# Mutations in an antibody Fv against a FeoA-like domain

The target was a bacterial ferrous iron transporter FeoA-like domain-containing protein: MFRNAEETGQSNIRPLSLIKAGENVKLISIAGGQQLQARMLALGLLPGTSMEVLKNRSDGPVIIIVKGSRLVLGRGMSQDIMVC

Starting Fv, with heavy (HC) and light (LC) chains each numbered sequentially: VH: DVQLQESGPSLVKPSQTLSLTCSVTGDLFMFSVYSWIRKFPGNRLEYMGYVTYLGEKYYNPSLKSRISITRDTSKNQYYLDLNSVTTEDTATYYCANAVTYYWGQGTLVTVSA VL: DIVLTQSPATLSVTPGNSVSLSCRASQSVGQLLHWYQQKSHESPRLLIKYANTRMSGIPSRFRGRGRGTRFRLSINSVETEDFGMYFCQQTENAPYTFGGGTKLEIK

Backbone model:
């Protein structure tokens, strides 16, 4: 039974577009259609994948690090990527 | 768009378990998060919890000893179980997609002897 | 739990006039504040997400603003279809609580 662990350890789910630079997050869900999901899969981004937000300015793309590689994500795309 | 429909009994006796099903069409199962929310008489809304694609769960601490939220990926269904109900659990129960914010129609559950 | 306080509880307005609804959070929620409309016997409909992002299909007369602890929903030139309940919800910290609602009714 996992109820107590989930209660104590679960972070809030929020869009990647609102994650501050320097934070580490885990991919939870994608609010986009099949095209966005196919692109994420091609990049090796699955639910549970850890990532670090390297840069996130309100006027530009979100830059993340996943498995040592930099990925540049558009602001619209980052609003559809939900993390915790 | 996503369609969500809640189903289950409309009347439950005190001390029993309230069990509801959320049936989902038009959504991507692999990357979705589903929530249960209830609306009490008098328009007060309470967030009950969620389940992720990976089966990770959050339960509102006010309900944590009584609530279970599960999924069946083969049926595209999400379940709410609320144990040991009292008349104070009388409410309209909604499921919702926690990412797209689309809500089901809601189902009224009355807890009465 | 983060408490959301909505005011006023009831707002009476003549169609054509403009209104502003208030939602105050007991602690900062950043921009993770959402506005719903719910008419009788209907499900809540999301109007505004993330404080100020209007959902597709929502008329431009609806505008959200605010950050931190103070948020407002404006409806310019209220139409008869706008009457009903309005709720705010925060998703900064679980449980993702709701405000008590504002009833918008015809004067």
């Amino acid at each position: 039974m996992f109820r107590n662990a989930e209660e104590t350890g679960q972070s809030n789910i929020r869009p990647l577009s609102l994650i501050k630079a320097g934070e580490n997050v885990k991919l939870i869900s994608i609010a986009g259609g099949q095209q966005l999901q196919a692109r994420m899969l091609a990049l090796g981004l699955l639910p549970g994948t850890s990532m670090e937000v390297l840069k996130n300015r309100s006027d530009g793309p979100v830059i993340i690090i996943v498995k040592g590689s930099r990925l540049v994500l558009g602001r619209g795309m980052s609003q559809d990527i939900m993390v915790c | 768009d996503v369609q969500l429909q809640e189903s289950g009994p409309s009347l439950v006796k005190p001390s029993q378990t309230l069990s509801l099903t959320c049936s989902v069409t038009g959504d991507l199962f692999m990357f979705s998060v589903y929530s249960w929310i209830r609306k009490f008489p008098g328009n007060r809304l309470e967030y009950m919890g969620y389940v992720t694609y990976l089966g990770e769960k959050y339960y509102n601490p006010s309900l944590k000893s009584r609530i279970s939220i599960t999924r069946d990926t083969s049926k595209n269904q999400y379940y709410l179980d609320l144990n040991s109900v009292t008349t104070e659990d009388t409410a309209t129960y909604y499921c919702a997609n926690a990412v797209t914010y689309y809500w089901g129609q809601g189902t009224l559950v009355t807890v009465s002897a | 739990d983060i408490v959301l306080t909505q005011s006023p509880a009831t707002l009476s307005v003549t169609p054509g006039n403009s209104v502003s609804l208030s939602c105050r959070a007991s602690q900062s929620v950043g921009q993770l504040l959402h506005w719903y409309q719910q008419k009788s016997h209907e499900s809540p409909r999301l109007l505004i997400k993330y404080a100020n992002t209007r959902m597709s299909g929502i008329p431009s007369r609806f505008r959200g603003r605010g950050r931190g602890t103070r948020f407002r929903l404006s409806i310019n030139s209220v139409e008869t279809e706008d009457f009903g309940m309005y709720f705010c919800q925060q998703t900064e910290n679980a449980p993702y609580t709701f405000g008590g609602g504002t009833k918008l009714e015809i004067k």

All structures and effects reported here were computed rather than measured, with each effect derived from a comparison of predicted interfaces.

## CDR-H2 and the light-chain loops

The binder with HC T52L + LC L32D + LC Y50I was predicted to bind far more weakly than the starting design, the initial parent sequence. In the parent, HC T52 lay against target I28, LC L32 against target R14 and L18, and LC Y50 against target P15. The mutant could not be placed reliably on the target, so its contacts were unknown. Putting a charge beside a leucine and taking an aromatic ring away from a proline were both plausible costs, but the three mutations could not be separated. None was kept.

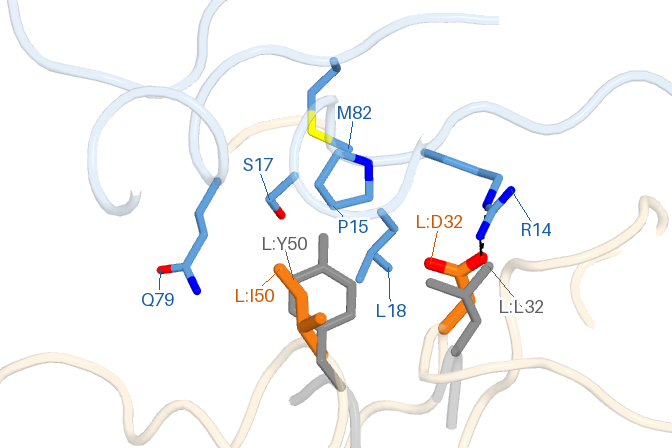
LC Y50I and LC L32D near target R14, P15, L18 and Q79, with old side chains in gray, new ones in orange and target residues in blue. In every panel, a dashed line is a polar contact in that particular model; only those that persist from model to model count as bonds in the text.

HC Y59G was flagged as probably indistinguishable from the parent sequence in predicted binding. The tyrosine had made no consistent contact, and the glycine only grazed target F2. The binder shifted, bringing HC K57 against target F2, and HC A98 and HC Y101 against target A31. Meanwhile, HC F31 lost its backbone hydrogen bond to target S29, and HC V99 left target A31 and M82. These gains and losses may have cancelled, and the parent was retained.

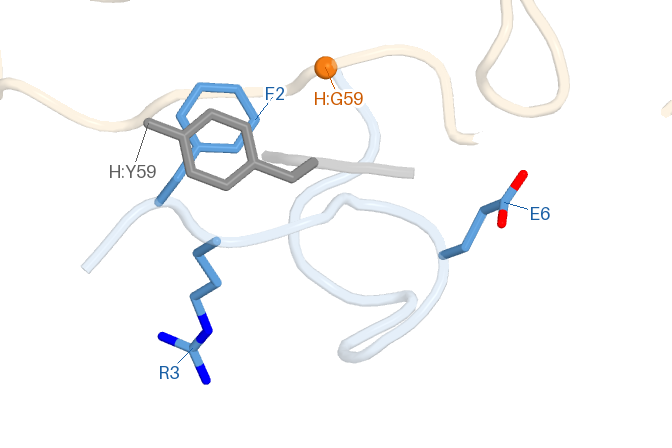
HC Y59G with target F2, R3 and E6.

For HC L54I, the prediction was, in short, no likely change in binding. Although the pose shifted, isoleucine rested on target P47 as leucine had. Both are nonpolar and equal in size, which suggested that this contact tolerated a change in where the side chain branched. Leucine was kept.

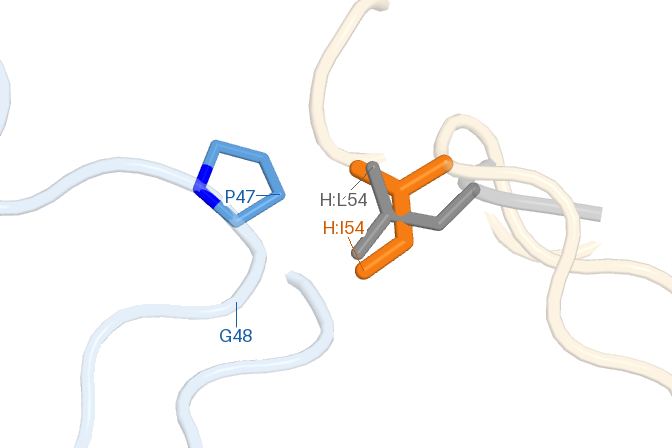
HC L54I with target P47 and G48.

Modelling of LC A94F indicated improved binding to the target. The alanine in CDR-L3 had formed a backbone hydrogen bond to target N12, whereas the phenylalanine lay against target S11. HC Y58 also settled against that serine, and HC Y50 formed a hydrogen bond to its backbone. The larger ring may have helped the two chains close around this target loop. That apparently outweighed losing the backbone hydrogen bond between HC F31 and target I30 and the contact between HC V33 and target I13. The mutant became the parent sequence.

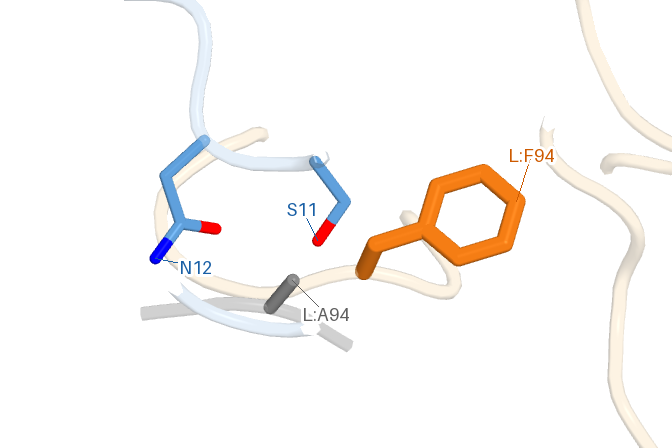
LC A94F with target S11 and N12.

## The heavy-chain loops and their neighbours

The binder with HC L28I + HC F31W + LC Y50F was predicted to match the parent sequence. HC L28 had rested on target Q34 and Q37, while isoleucine only brushed Q34. At HC 31, tryptophan kept the backbone hydrogen bond to target S29 and the packing with target I30, Q37, L41, L46 and P47, but exchanged packing on S29 for M40. LC F50 still covered target P15, so that contact did not need the tyrosine hydroxyl. Both aromatic sites seemed to accept another ring, although opposing effects could have been hidden in the combination. The mutations were not carried forward.

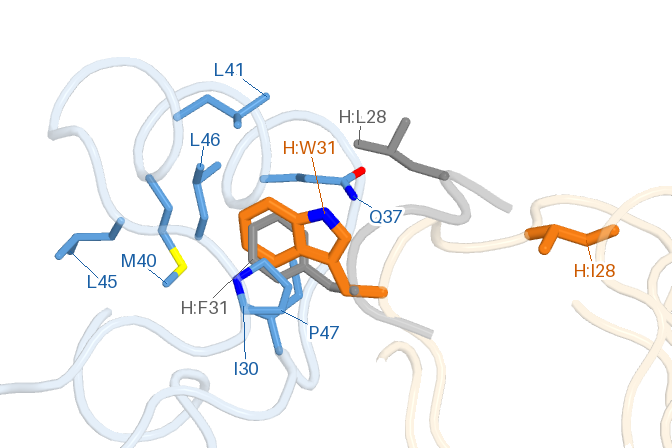
HC F31W and HC L28I with target I30, Q37, M40, L41, L46 and P47.

HC A98N registered as probably no different from the parent sequence in computed affinity. Alanine had made no stable contact from this CDR-H3 position, and the longer asparagine reached target A31. HC F31 exchanged its backbone hydrogen bond to target S29 for one to target I30, and HC T52 met target I28. However, HC V99 lost target M82 and HC T100 lost target A31. The contacts appeared to have been redistributed without net benefit, and the parent was unchanged.

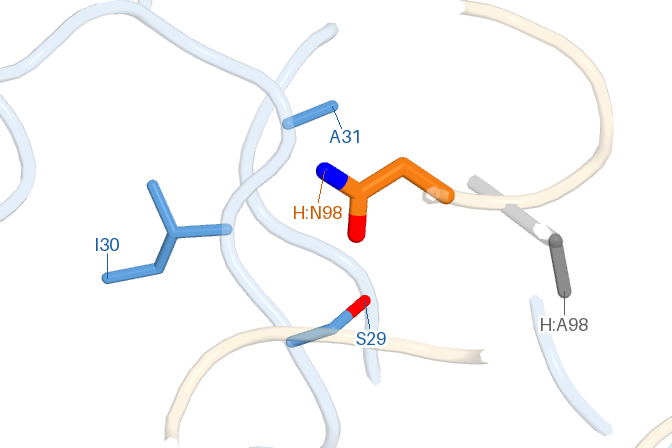
HC A98N with target S29, I30 and A31.

In brief, HC L28Y + HC Y58R + HC V99L was expected to bind better. The clearest change was at HC 58, where tyrosine had simply leaned on target S11. Arginine, which is long and rich in hydrogen-bond donors, lay along target Q10 and bonded to the backbone of target Q10 and S11 and to the side chains of Q10 and N12. HC Y28 kept the contacts with target Q34 and Q37. HC L99 touched only target M82, whereas valine had also reached I13, S29 and A31.

Among the changes elsewhere, HC F31 regained its backbone bond with target I30 and HC V33 returned to target I13, while HC Y50 lost its bond to target S11. The arginine network was a plausible source of the gain, but no mutant isolated it. All three mutations entered the parent sequence.

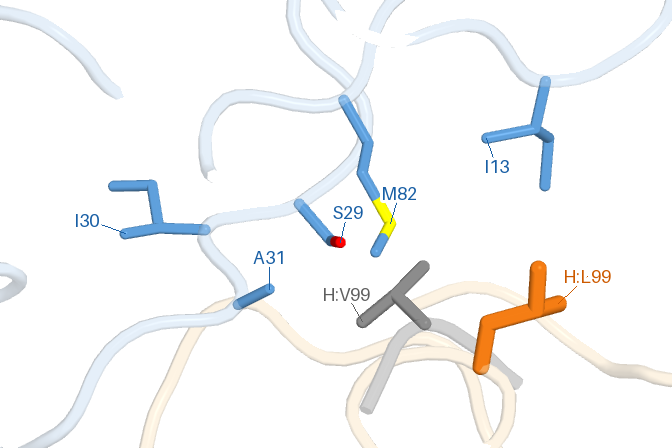
HC V99L with target I13, S29, A31 and M82.

## In and around CDR-L1 and CDR-H1

The computed result for LC Q31E was unaltered binding to the target. Glutamine had had no regular partner, and glutamate made only glancing contact with target L18. The added charge formed no salt bridge, which may explain its lack of effect at this peripheral position. Glutamine was retained.

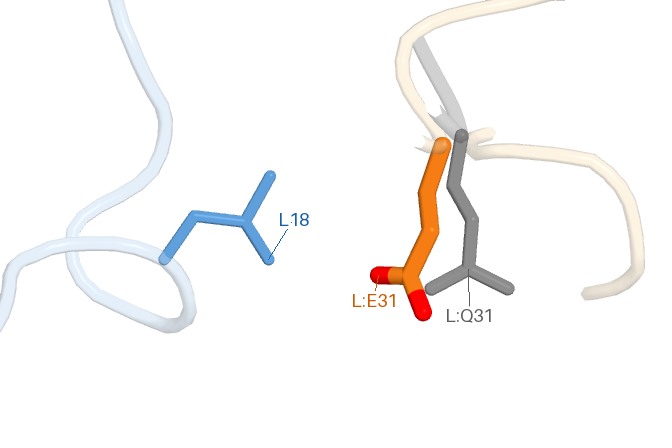
LC Q31E with target L18.

The binder with HC F29P was predicted to perform on a par with the parent sequence. The phenylalanine had not engaged the target consistently, and proline only skimmed target I30, G32 and Q37. Nearby, HC Y28 lost its packing with target Q34 and Q37, and HC F31 lost its packing with target I30, possibly because proline constrained the loop backbone. The contacts did not explain why these losses carried no evident cost. The mutation was not adopted.

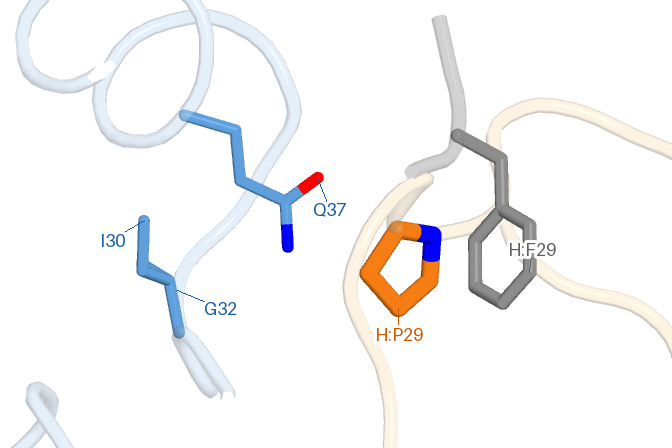
HC F29P with target I30, G32 and Q37.

HC V33I was flagged as probably equivalent to the parent sequence in modelled binding. Valine had contacted target I13, and isoleucine, one carbon larger, also reached target I28 and S29. At the same time, HC L99 lost its contact with target M82, which may have offset the wider coverage. Valine stayed in the parent.

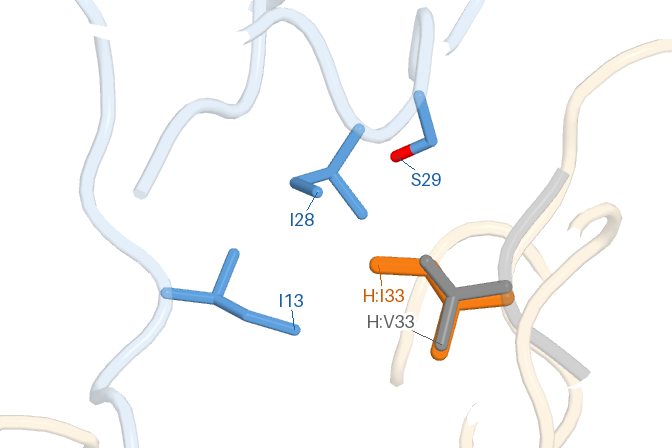
HC V33I with target I13, I28 and S29.

For HC Y28G + HC S32D + HC Y102L, the prediction amounted to much worse binding. HC Y28 had lain against target Q34 and Q37, and glycine scarcely reached either. At HC 32, aspartate grazed target S29 as serine had, and at HC 102, leucine lost the faint contact that tyrosine had made with target A31. Glycine may have uncovered the target helix and loosened CDR-H1, and the other mutations may have disturbed loop support. The modest contact changes did not account for so large a loss or single out a cause. The parent sequence was kept.

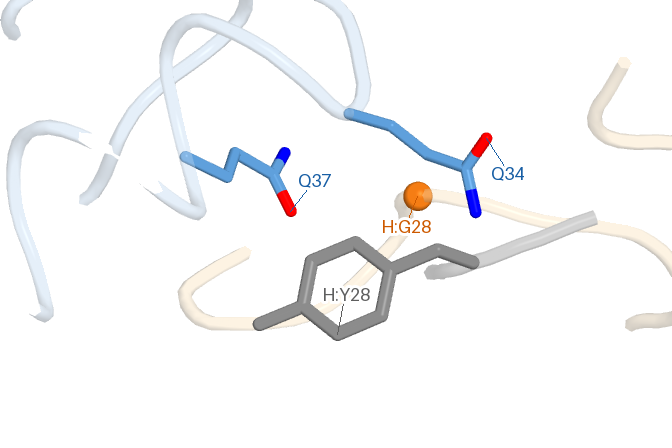
HC Y28G with target Q34 and Q37, the parent binder superimposed on the mutant's pose.

## CDR-H3, CDR-L3 and CDR-H1

Modelling of HC Y28L + HC A98N + LC T91L indicated stronger binding to the target. The restored leucine at HC 28 lacked the tyrosine's contact with target Q34, but stayed against target Q37 and added a backbone hydrogen bond to it. HC N98 contacted target A31, as alanine had. LC T91 had lightly touched target I13, and leucine extended this marginal contact to target R14.

Further gains appeared at unchanged residues: HC L99 met target I13, LC L32 met target R14, and LC E92 formed a backbone hydrogen bond to the same arginine. HC A98N alone had been neutral in an earlier parent, so the benefit probably depended on the other mutations or on the new background. The triple mutant became the parent sequence.

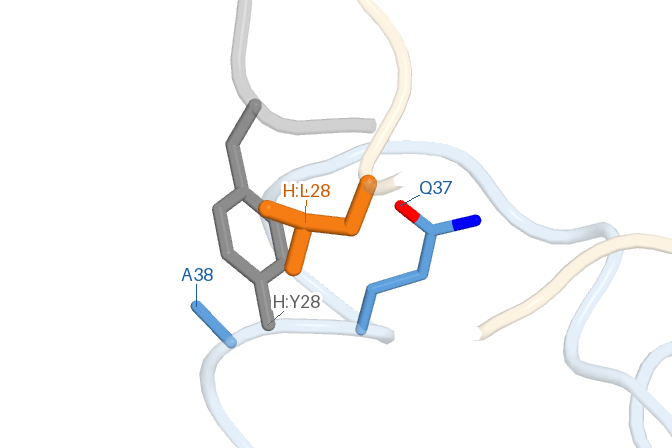
HC Y28L with target Q37 and A38, the parent binder superimposed on the mutant's pose.

The binder with HC T100G was predicted to outbind the parent sequence. Neither threonine nor glycine made a persistent contact with the target. The difference appeared two residues away, where HC N98 gained a hydrogen bond to target S29 and packing with target M82. Glycine allows backbone angles that a branched threonine disfavors, so it may have let CDR-H3 seat the asparagine more closely. The mutation was carried forward.

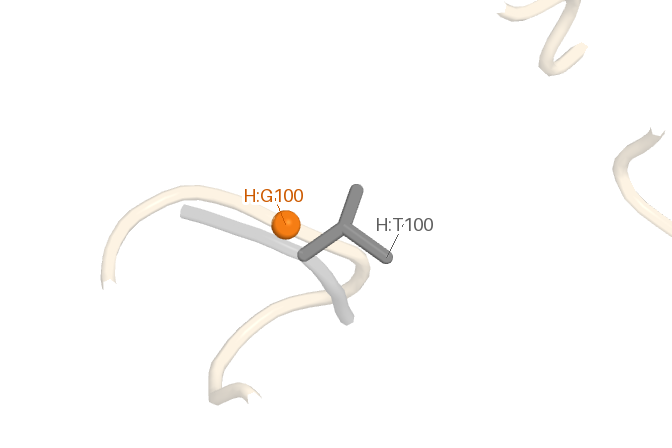
HC T100G, with no target residue close enough to be drawn.

HC S32D emerged as probably indistinguishable from the parent sequence in predicted affinity. Serine had grazed target S29 and Q37, and aspartate grazed only S29. LC E92 gained a backbone hydrogen bond to target N12, while HC N98 lost its contact with target M82. This tolerance suggested that aspartate alone had not caused the large loss with HC Y28G + HC S32D + HC Y102L, although the backgrounds differed. Serine was retained.

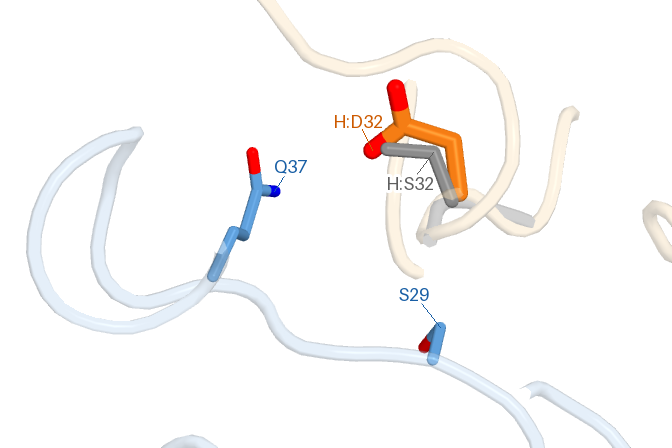
HC S32D with target S29 and Q37.

For HC L28S, the expectation was, in short, no change in binding. Leucine had provided packing and a backbone hydrogen bond to target Q37, whereas serine hardly touched it. New contacts may have compensated, since HC M30 reached target L46 and LC E92 formed a backbone hydrogen bond to target N12. A large side chain at HC 28 therefore seemed dispensable in this background. The parent sequence was kept.

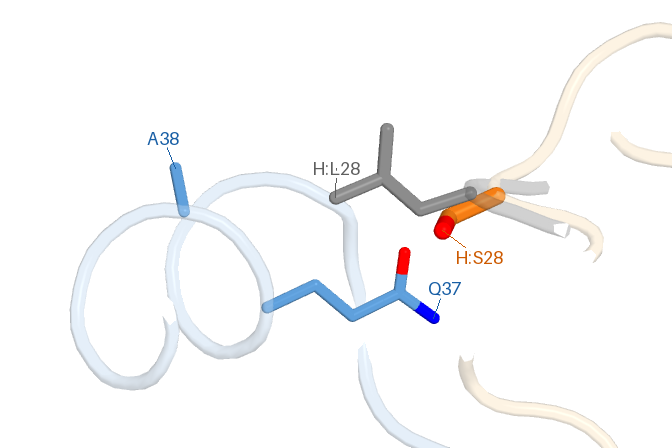
HC L28S with target Q37 and A38.

## The complete interface

The best design was the mutant obtained with HC T100G. It differed from the start by HC Y58R + HC A98N + HC V99L + HC T100G + LC T91L + LC A94F. It was predicted to bind far better than the starting design, and its interface was modelled with confidence.

Final sequence: VH: DVQLQESGPSLVKPSQTLSLTCSVTGDLFMFSVYSWIRKFPGNRLEYMGYVTYLGEKRYNPSLKSRISITRDTSKNQYYLDLNSVTTEDTATYYCANNLGYYWGQGTLVTVSA VL: DIVLTQSPATLSVTPGNSVSLSCRASQSVGQLLHWYQQKSHESPRLLIKYANTRMSGIPSRFRGRGRGTRFRLSINSVETEDFGMYFCQQLENFPYTFGGGTKLEIK

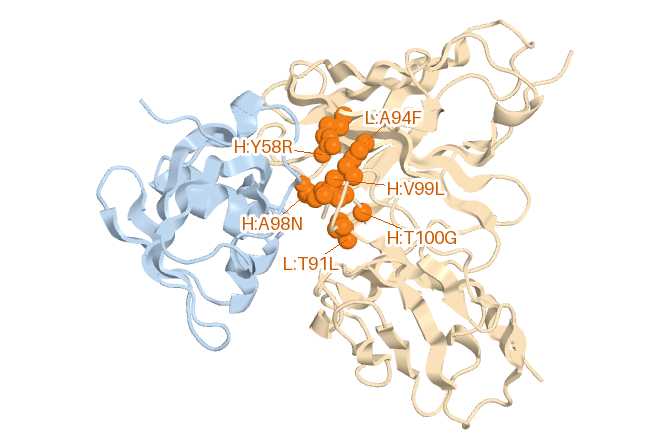
The final complex, with the target in pale blue, the binder in pale orange and the side chains that differ from the start as orange spheres.

On the target's nonpolar patch, the predictions favored aromatic and aliphatic side chains. HC F31 lay against target I30, Q37, L41, L45 and P47 and paired its backbone with that of I30, while HC M30, HC Y53 and HC L54 surrounded target P47. Tryptophan at HC 31 and isoleucine at HC 54 appeared to be tolerated, with no evident advantage. Next to this patch, HC 26 to 28 supplied hydrogen bonds to target Q34 and Q37.

Along target S11 to L18, the predictions favored hydrogen-bonding groups flanked by nonpolar packing. HC R58 bonded to target S11 and N12, and CDR-L3, carrying LC L91 and the aromatic LC F94, bonded to target N12, I13 and R14. The acidic LC E92 formed a salt bridge with target R14. HC V33, HC Y50 and HC L99 covered target I13, and LC L32 and LC Y50 covered target P15. Near target S29, A31 and M82, the preferred arrangement was asparagine at HC 98 with glycine at HC 100, while HC Y101 and the basic LC K49 engaged target D80.

The predictions gave no reward for peripheral acidic residues that lacked a charged partner, or for new contacts gained at the expense of existing ones. They most strongly disfavored two combinations, HC T52L + LC L32D + LC Y50I and HC Y28G + HC S32D + HC Y102L. No single mutation could be blamed in either, but both removed a tyrosine that lay against the target while introducing an aspartate at the interface.